The target is a Cro/CI family transcriptional regulator from a gammaproteobacterium, shown here as a sequence that may be one domain of the protein. Regulators of this family typically bind DNA through a helix-turn-helix fold.

Target sequence: MNDIQRAIHIIGTNRLAKACRVKHPSVNKWGKAGRLPRTEWTGETRYAEVIEQLSEGRVTVKELLRLPHRPPR

The binder is a nanobody, a single antibody domain that usually reads its target through three loops, CDR1, CDR2 and CDR3.

Starting binder sequence: EVQLVESGGGVVQPGGSLRLSCVASRITVGLNFMAWYRQTPGNQRDWLATIDSDGTTSYADSVKGRFTVSRDNAKNTVYLQMNSLRPEDTALYYCRDTLTGYWGQGTLVTVSS

Co-folded model of the target and the binder:
Amino acid sequence: MNDIQRAIHIIGTNRLAKACRVKHPSVNKWGKAGRLPRTEWTGETRYAEVIEQLSEGRVTVKELLRLPHRPPR
Amino acid sequence: EVQLVESGGGVVQPGGSLRLSCVASRITVGLNFMAWYRQTPGNQRDWLATIDSDGTTSYADSVKGRFTVSRDNAKNTVYLQMNSLRPEDTALYYCRDTLTGYWGQGTLVTVSS
């Protein structure tokens, strides 16, 4: 289970989608891809912060945004 | 432009209590994901507590059971009730609208004999 799937398990898809102001398919896509959108690295969005807060620190911003071998596009 | 103004900081003895307020403008606190952070010199701001739009609250382990986040939507204000304060709680306390990333100016809490 990747870090995002772990976060979805702790928080729930509906709650996470609502808090991030996105639709359920976006959250499911993050879980399937194992990563957040590239906007998290550009600073345009702050979904990693929402996840850390809703999971009460069980999944952290650092864990969610660690760079893969190749940066996300 | 969003403005967040924290107040209620001060000097208290260990074991004491304080209630912080965060008054918001140009956002509606009851529709947003509002959080409290704190910062000591030379360190990053640490997340403490969050209140979601539906009123659900979340807490960092370091403050769970001692701090309570709440809000008054009519006053567009978020509160942080801090009980059983310890010297390590000494910090500059900030409120944040998490999704937009806006910060307040902070209010200083000093816990000292």
């Amino acid at each position: 289970m990747n870090d995002i799937q772990r976060a979805i398990h702790i928080i729930g898809t509906n709650r996470l989608a609502k808090a991030c102001r996105v639709k359920h398919p976006s959250v499911n896509k993050w879980g399937k891809a194992g990563r957040l959108p590239r906007t998290e690295w550009t600073g345009e969005t702050r979904y990693a912060e929402v996840i850390e807060q809703l999971s009460e620190g069980r999944v952290t911003v650092k864990e969610l945004l660690r760079l893969p071998h190749r940066p996300p596009r | 432009e969003v403005q967040l103004v924290e107040s209620g900081g001060g000097v208290v003895q260990p074991g004491g209590s304080l209630r912080l307020s965060c008054v918001a403008s140009r956002i509606t606190v009851g529709l947003n994901f509002m959080a409290w952070y704190r910062q000591t010199p030379g360190n990053q701001r640490d997340w403490l507590a969050t209140i979601d739009s539906d009123g659900t609250t979340s807490y960092a382990d370091s403050v769970k059971g001692r701090f309570t986040v709440s809000r008054d939507n009519a006053k567009n204000t978020v509160y942080l009730q801090m009980n059983s304060l310890r010297p390590e709680d000494t910090a500059l306390y900030y409120c944040r609208d998490t999704l937009t990333g806006y910060w307040g100016q902070g209010t200083l809490v000093t816990v000292s004999s």

Both chains are numbered sequentially, so binder positions don't follow an antibody numbering scheme. The structures and outcomes here are computed, not measured, and whether any design really binds is unknown.

The site on the target combines helical residues (Arg15, Lys18, Ala19, Cys20, Glu49, Val50, Glu52, Gln53 and Leu54) with loop residues (Arg21, Arg46, Glu56 and Gly57). It therefore offers a small nonpolar patch, centered on Ala19, Val50 and Leu54, set among charged and polar groups. In the starting model, the binder's Phe33 lies against that patch. Its Tyr37, Thr50 and Thr98 hydrogen-bond to target Gln53, and its Arg96 and Lys64 form salt bridges with target Glu49 and Glu56. Leu99 covers target Cys20, Arg21 and Val50.

What happens if one positive side chain in CDR3 is swapped for another? The first trial makes the replacement Arg96Lys. In the starting design, Arg96 forms a salt bridge with target Glu49 and also sits near target Arg46, a like charge. Predicted affinity is essentially unchanged, so the starting design remains the best design so far. Lys96 keeps the salt bridge, and the close approach to Arg46 is no longer seen. The likely reason for the tie is that either residue supplies the positive charge that Glu49 can pair with.

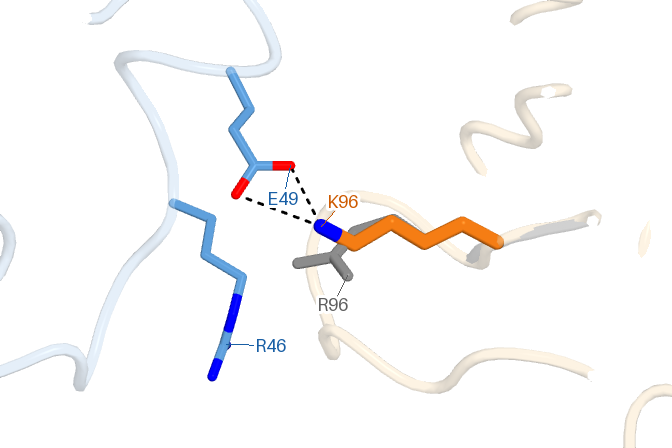
Arg96Lys beside target Arg46 and Glu49, with the old side chain in gray, the new one in orange and the target's residues in blue. Here and below, any dashes link polar atoms that lie close in one sampled model; the text counts only contacts that most of the models share.

Can a small CDR2 side chain give way to a large aromatic one? This trial makes the replacement Ser58Tyr. Ser58 hydrogen-bonds to the backbone of target Gln53 and touches Glu56. The replacement is expected to enhance affinity, and it is carried forward in the best design so far. Tyr58 hydrogen-bonds to target Arg15 and lies against Gln53, Leu54 and Glu56. Nearby, the binder's Asp54 gains a salt bridge with Arg15. A plausible reason is that tyrosine brings both a broad surface and a polar hydroxyl to a spot where serine reaches little.

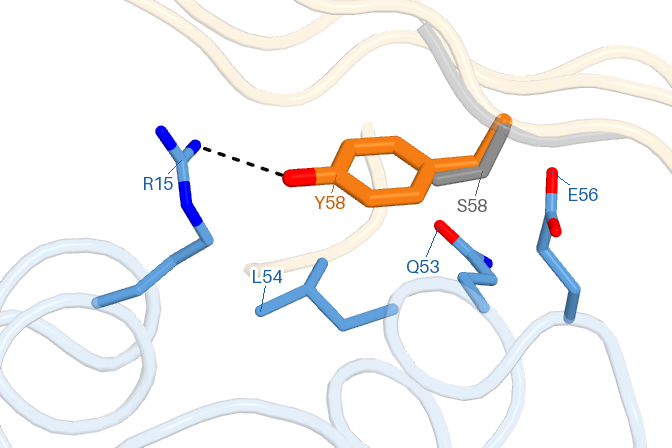
Ser58Tyr with target Arg15, Gln53, Leu54 and Glu56.

Does a longer polar side chain serve better in the middle of CDR3? Here the replacement is Thr98Gln. Thr98 hydrogen-bonds to target Gln53 and rests against both Gln53 and Glu49. Predicted affinity falls sharply, and Thr98 stays. Gln98 hydrogen-bonds to Glu49 instead and still touches Gln53, but the binder's Tyr37 loses its hydrogen bond to Glu49 and Leu99 loses contact with Val50. Perhaps the bulkier glutamine disturbs its neighbors, although the contact changes look modest for so large a drop.

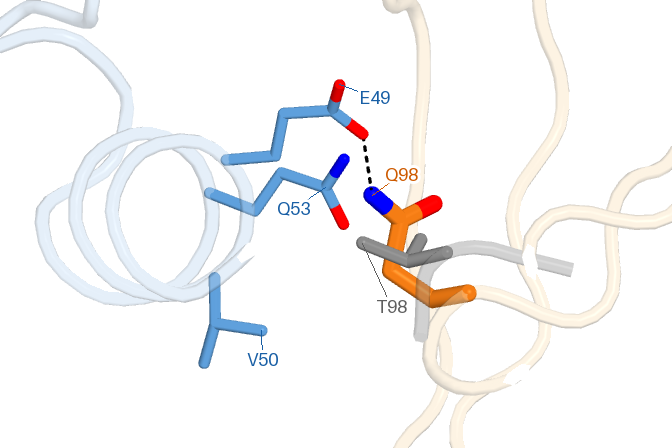
Thr98Gln with target Glu49, Val50 and Gln53.

Does the acidic residue at position 52 in CDR2 matter? The replacement is Asp52Gly, which removes the side chain altogether. In the best design so far, Asp52 makes only slight contact with target Arg15 and Ala19. The trial leaves predicted affinity about where it was, and Asp52 is kept. Gly52 has no lasting contact with the target, and Phe33 shifts from Val50 and Gln53 toward Ala19. The simplest inference is that little is lost because Asp52 contributes little in this model.

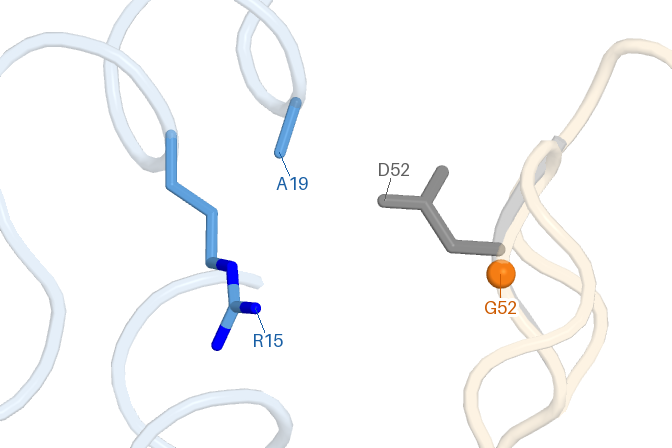
Asp52Gly near target Arg15 and Ala19.

What if an acid is lengthened in CDR2 while a CDR3 threonine becomes greasy? This trial pairs Asp54Glu with Thr100Leu. Asp54 forms a salt bridge with target Arg15, while Thr100 hydrogen-bonds to Arg46 through its backbone. Together the replacements make no real difference to predicted affinity, and neither is adopted. Glu54 forms its salt bridge with Lys18 rather than Arg15, and Leu100 keeps the backbone hydrogen bond. The tie may reflect that the acid still finds a positive partner and that position 100 works through its backbone.

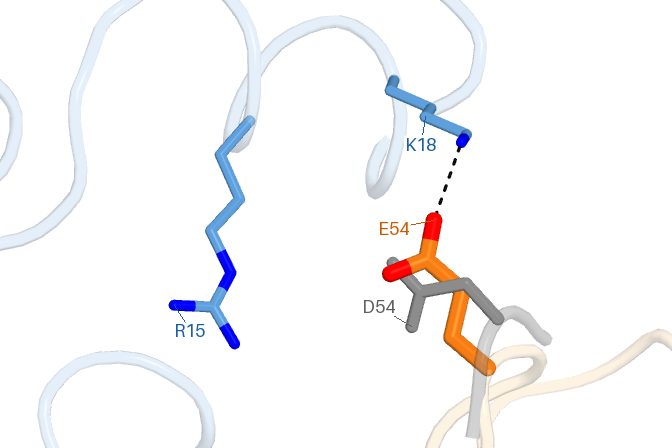
Asp54Glu with target Arg15 and Lys18.

Will the nonpolar patch accept a polar side chain? This trial combines Phe33Asn in CDR1 with Thr50His in CDR2. Phe33 lies against target Val50, Gln53 and Leu54, and Thr50 hydrogen-bonds to Gln53 while resting against it. The pair is expected to hurt badly, and both original residues stay. The model no longer settles on a trustworthy arrangement, so no new contacts can be read. Placing polar asparagine against Val50 and Leu54 is a likely part of the problem, but the trial can't separate it from the histidine.

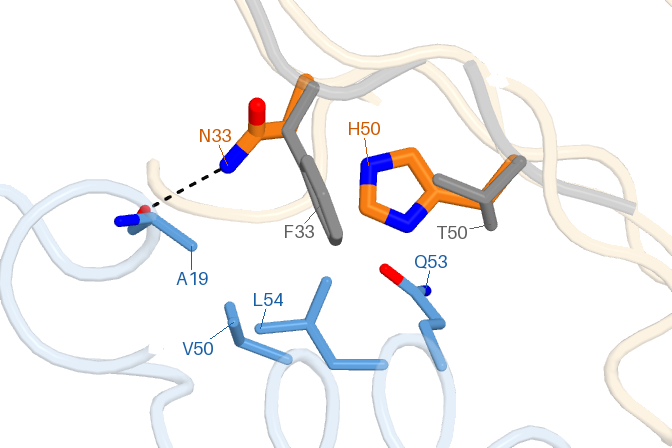
Phe33Asn and Thr50His with target Ala19, Val50, Gln53 and Leu54.

What if position 33 stays nonpolar but loses its ring? The replacements are Phe33Leu and, in CDR2, Thr57Leu. Phe33 covers target Val50, Gln53 and Leu54, while Thr57 only grazes Glu56. Predicted affinity rises strongly, and both replacements enter the best design so far. Leu33 keeps Val50 and Leu54 but not Gln53, Leu57 still only grazes Glu56, and Leu99 regains contact with Cys20. Leucine's nonpolar character suits the patch at position 33, yet the contacts don't explain so large a gain, and the trial doesn't show how the two replacements share it.

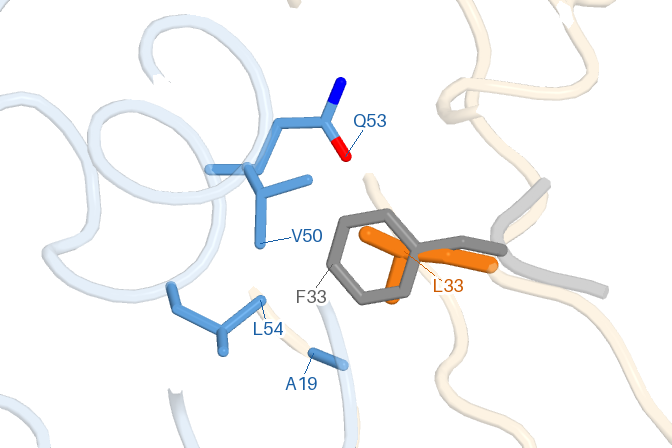
Phe33Leu with target Ala19, Val50, Gln53 and Leu54.

What does reversing the charge at position 96 do? The replacement is Arg96Glu. As before, Arg96 forms a salt bridge with target Glu49 and sits near Arg46. The reversal is expected to reduce affinity greatly, and Arg96 remains. The modelled complex becomes unreliable, leaving no contacts to interpret. The probable reason is that a negative side chain can't replace the salt bridge with Glu49 and would tend to repel it.

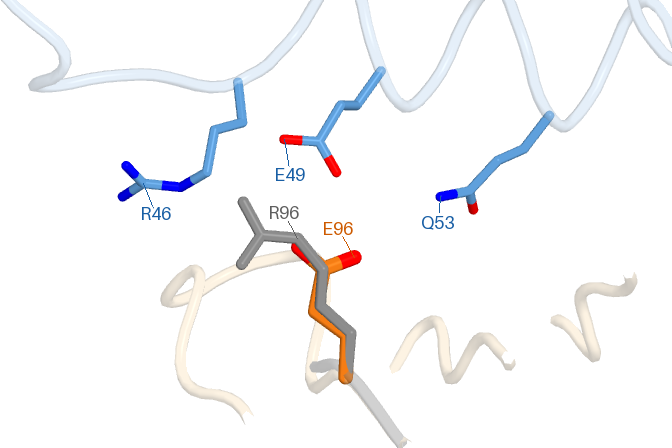
Arg96Glu laid onto the earlier design's pose, with target Arg46, Glu49 and Gln53.

How much of Tyr58 is needed? Tyr58Ala cuts it back to a single methyl group. Tyr58 hydrogen-bonds to target Arg15 and covers Gln53, Leu54 and Glu56. Predicted affinity falls, so the tyrosine stays. Ala58 touches only Glu56, while Thr98 and Leu99 pick up small new contacts elsewhere. The loss fits the disappearance of both the hydrogen bond and most of the contact surface.

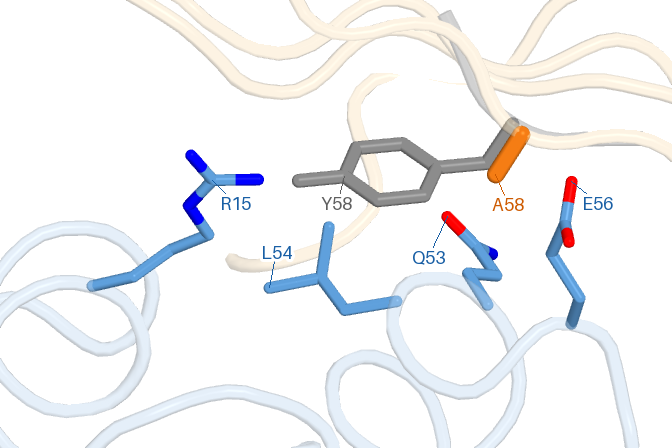
Tyr58Ala with target Arg15, Gln53, Leu54 and Glu56.

Could a smaller polar residue do tyrosine's work? This trial pairs Tyr58Asn with Thr98Val. Tyr58 has the contacts just described, and Thr98 hydrogen-bonds to target Gln53 and rests against Gln53 and Glu49. The pair is expected to hurt, and the best design so far is unchanged. Asn58 is well supplied with hydrogen bonds, to Arg15, Glu56 and the backbone of Leu54, but it no longer covers Gln53. Val98 makes only fleeting contacts. One inference is that valine can't replace threonine's side-chain hydrogen bond, though the trial doesn't say which replacement costs more.

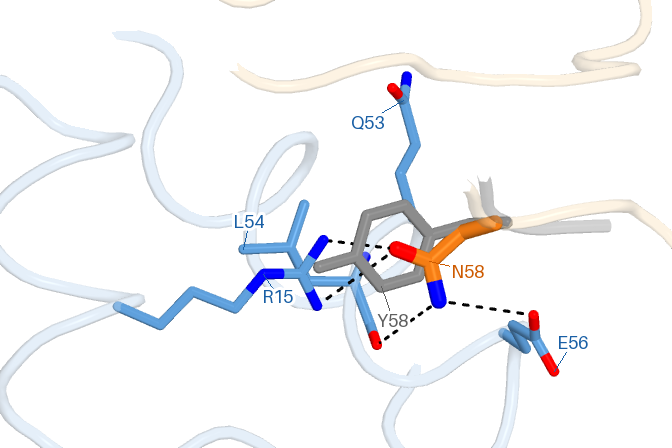
Tyr58Asn with target Arg15, Gln53, Leu54 and Glu56.

What if CDR1 gains a nonpolar chain while CDR3 loses one? The replacements are Asn32Met and Leu99Gly. Asn32 hydrogen-bonds to target Arg21. Leu99 covers Cys20, Arg21 and Val50, and its backbone hydrogen-bonds to Arg46. Predicted affinity falls, and neither replacement is kept. Met32 just brushes Arg21, while Gly99 retains only the backbone hydrogen bond. The loss of leucine's nonpolar surface is a reasonable explanation, but the missing Asn32 hydrogen bond may count as well.

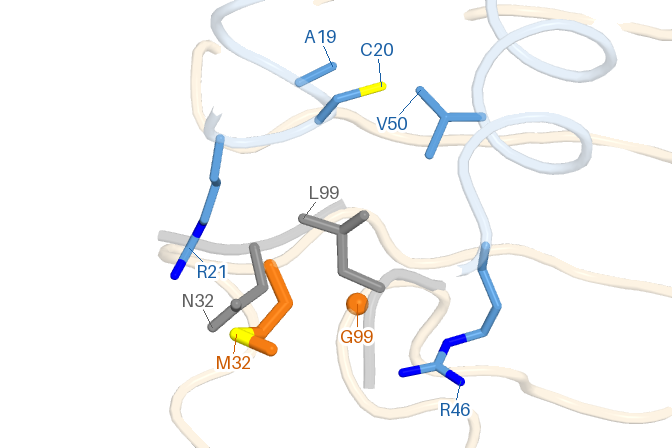
Asn32Met and Leu99Gly with target Ala19, Cys20, Arg21, Arg46 and Val50.

Does Asp52 matter more now, and can its neighborhood take an acid at position 59? This trial combines Asp52Gly with Tyr59Asp. In the current best design, Asp52 forms a salt bridge with target Arg15, and Tyr59 hydrogen-bonds to Glu56 through its backbone. The combination is expected to reduce affinity, so both residues stay. Gly52 makes no lasting contact. Asp59 keeps the backbone hydrogen bond but brings its negative charge close to Glu56. Repulsion there is a likely cost, with the lost salt bridge as another candidate.

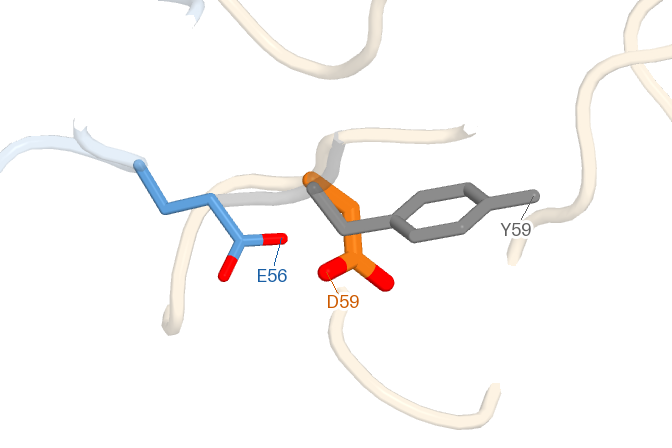
Tyr59Asp with target Glu56.

Can position 98 turn nonpolar if position 100 stays small and polar? The replacements are Thr98Leu and Thr100Ser. Thr98 hydrogen-bonds to target Gln53 and touches Glu49 and Gln53, while Thr100 offers Arg46 a backbone hydrogen bond. Predicted affinity falls, and both threonines remain. Leu98 rests against Glu49 and Val50, and its backbone hydrogen-bonds to Arg46. Ser100 keeps its predecessor's contact, but Tyr58 loses its hydrogen bond to Arg15. Leucine has no side-chain polar group to offer Gln53, which may explain part of the drop.

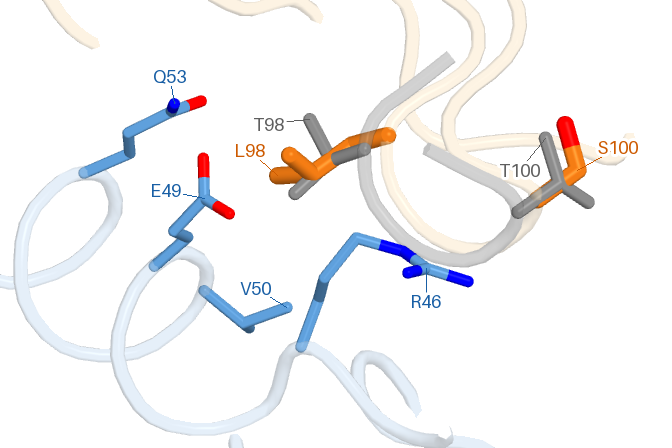
Thr98Leu and Thr100Ser with target Arg46, Glu49, Val50 and Gln53.

Would a branched nonpolar side chain suffice at position 58? The replacement is Tyr58Val. Tyr58 still hydrogen-bonds to target Arg15 and covers Gln53, Leu54 and Glu56. The change is expected to hurt severely, and Tyr58 stays. Val58 reaches only Glu56. Asp54 and Thr56 both lose their contacts with Arg15, and Leu33 loses Leu54. Valine is probably too short, and without a polar group, to cover this area as tyrosine does.

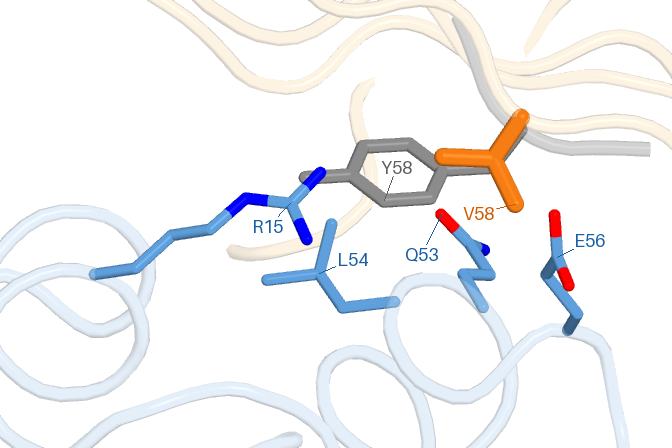
Tyr58Val with target Arg15, Gln53, Leu54 and Glu56.

What does a polar side chain do at position 33 when nothing else changes? The replacement is Leu33Gln. Leu33 lies against target Val50 and Leu54. Predicted affinity drops steeply, and Leu33 is retained. The model gives no dependable placement for the variant, so its contacts can't be described. The likely reason is that a polar amide is poorly matched to this nonpolar patch.

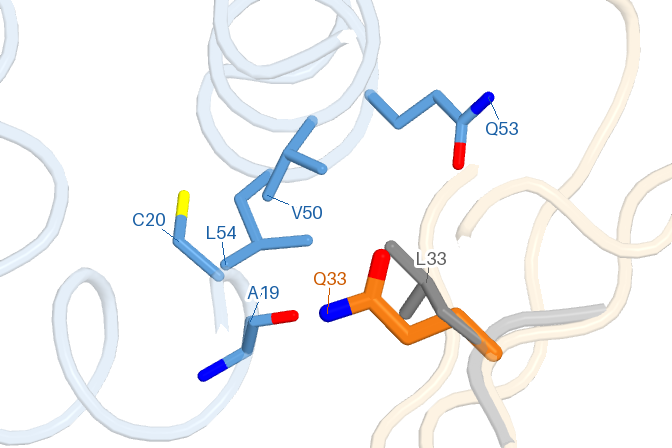
Leu33Gln laid onto the earlier design's pose, with target Ala19, Cys20, Val50, Gln53 and Leu54.

Is there room for a positive charge at position 98 alongside a shorter residue in CDR1? This trial makes Asn32Ser and Thr98Lys. Asn32 hydrogen-bonds to target Arg21, and Thr98 hydrogen-bonds to Gln53 while touching Glu49 and Gln53. Together they are expected to reduce affinity greatly, and neither is adopted. Again the modelled complex is too uncertain to yield contacts. Lysine's length and charge may fit poorly where compact threonine sits, but the serine's share is unknown.

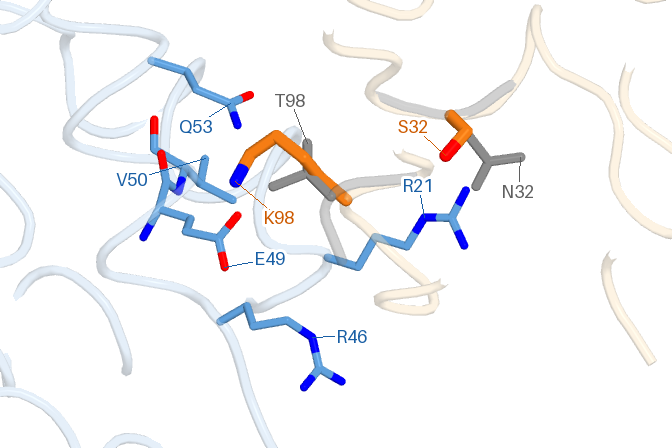
Asn32Ser and Thr98Lys laid onto the earlier design's pose, with target Arg21, Arg46, Glu49, Val50 and Gln53.

Can the two nonpolar anchors both be remodelled? The replacements are Leu33Met and Leu99Tyr. Leu33 covers target Val50 and Leu54. Leu99 covers Cys20, Arg21 and Val50, with a backbone hydrogen bond to Arg46. Predicted affinity falls, and both leucines stay. Met33 keeps its predecessor's contacts and adds Ala19. Tyr99 hydrogen-bonds to the backbone of Ala19 and keeps Arg21 and the Arg46 hydrogen bond, but gives up Cys20 and Val50. That lost nonpolar contact is a possible reason, as is the loss of Asn32's hydrogen bond to Arg21.

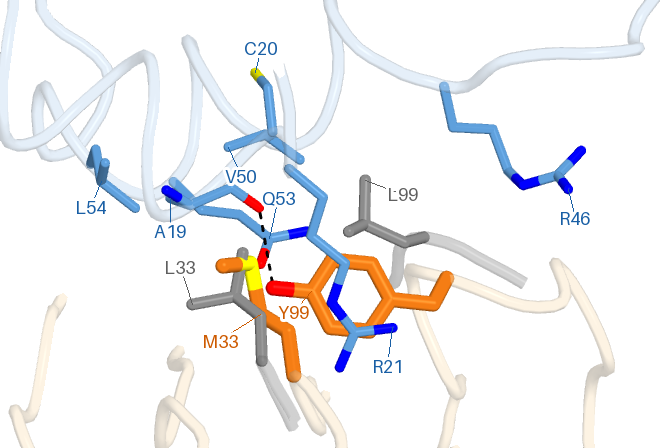
Leu33Met and Leu99Tyr with target Ala19, Cys20, Arg21, Arg46, Val50, Gln53 and Leu54.

Does position 54 need its charge? This trial joins Asp54Ser with Thr100Ala. Asp54 forms a salt bridge with target Arg15, and Thr100 hydrogen-bonds to Arg46 through its backbone. Predicted affinity stays about level, so the best design so far stands. Ser54 hydrogen-bonds to Lys18, and Ala100 keeps the backbone hydrogen bond. Perhaps the Arg15 salt bridge is not critical while Asp52 and Tyr58 still engage that residue.

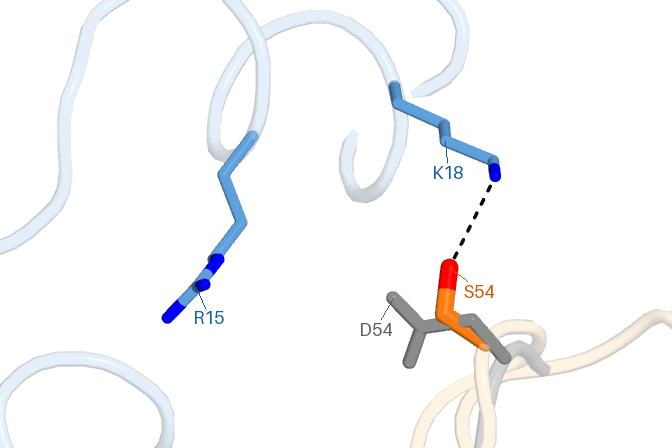
Asp54Ser with target Arg15 and Lys18.

The overall best is therefore the design carrying Ser58Tyr, Phe33Leu and Thr57Leu, whose predicted affinity is far above that of the starting binder.

Final binder sequence: EVQLVESGGGVVQPGGSLRLSCVASRITVGLNLMAWYRQTPGNQRDWLATIDSDGTLYYADSVKGRFTVSRDNAKNTVYLQMNSLRPEDTALYYCRDTLTGYWGQGTLVTVSS

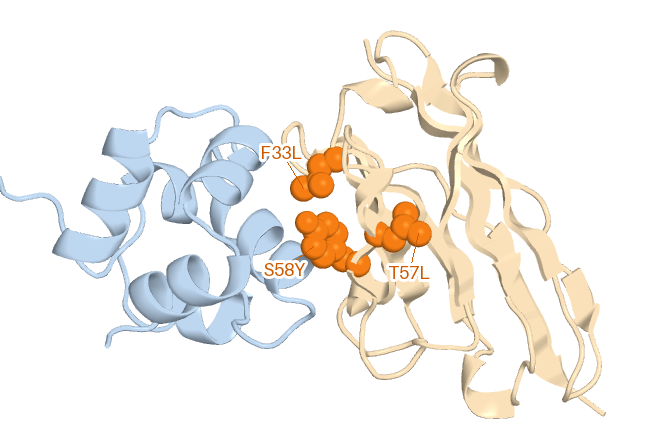
The whole final complex, with the target in pale blue, the binder in pale orange and the side chains that differ from the start as orange spheres.

What, then, does this target want from a binder? The predictions favor a nonpolar side chain at position 33, facing Val50 and Leu54. Leucine is in the best design, while glutamine alone is strongly disfavored, and asparagine fares badly in a pair. At position 58 they favor tyrosine, which joins broad contact with a hydrogen bond to Arg15. Serine, alanine and valine all do worse there, and asparagine does worse alongside another change.

Position 96 calls for a positive charge to meet Glu49: lysine matches arginine when tested in the starting design, and glutamate is to be avoided. Position 98 favors compact, polar threonine. Glutamine alone is much worse, while valine, leucine and lysine appear only in losing pairs. Leu99 and Asn32 also look worth keeping, for nonpolar cover and for a hydrogen bond to Arg21, but every test of them comes with a second change.

Other positions are more forgiving. Position 54 accepts glutamate or serine, and position 100 accepts leucine or alanine, in the pairs tried. Asp52 is dispensable in an earlier design, but its later removal is tested only together with Tyr59Asp, so its present value is unsettled. That same trial advises caution about placing a negative charge near Glu56. In short, the predictions favor nonpolar cover for the central patch, positive charge toward Glu49, and a large aromatic residue with a polar tip beside Arg15.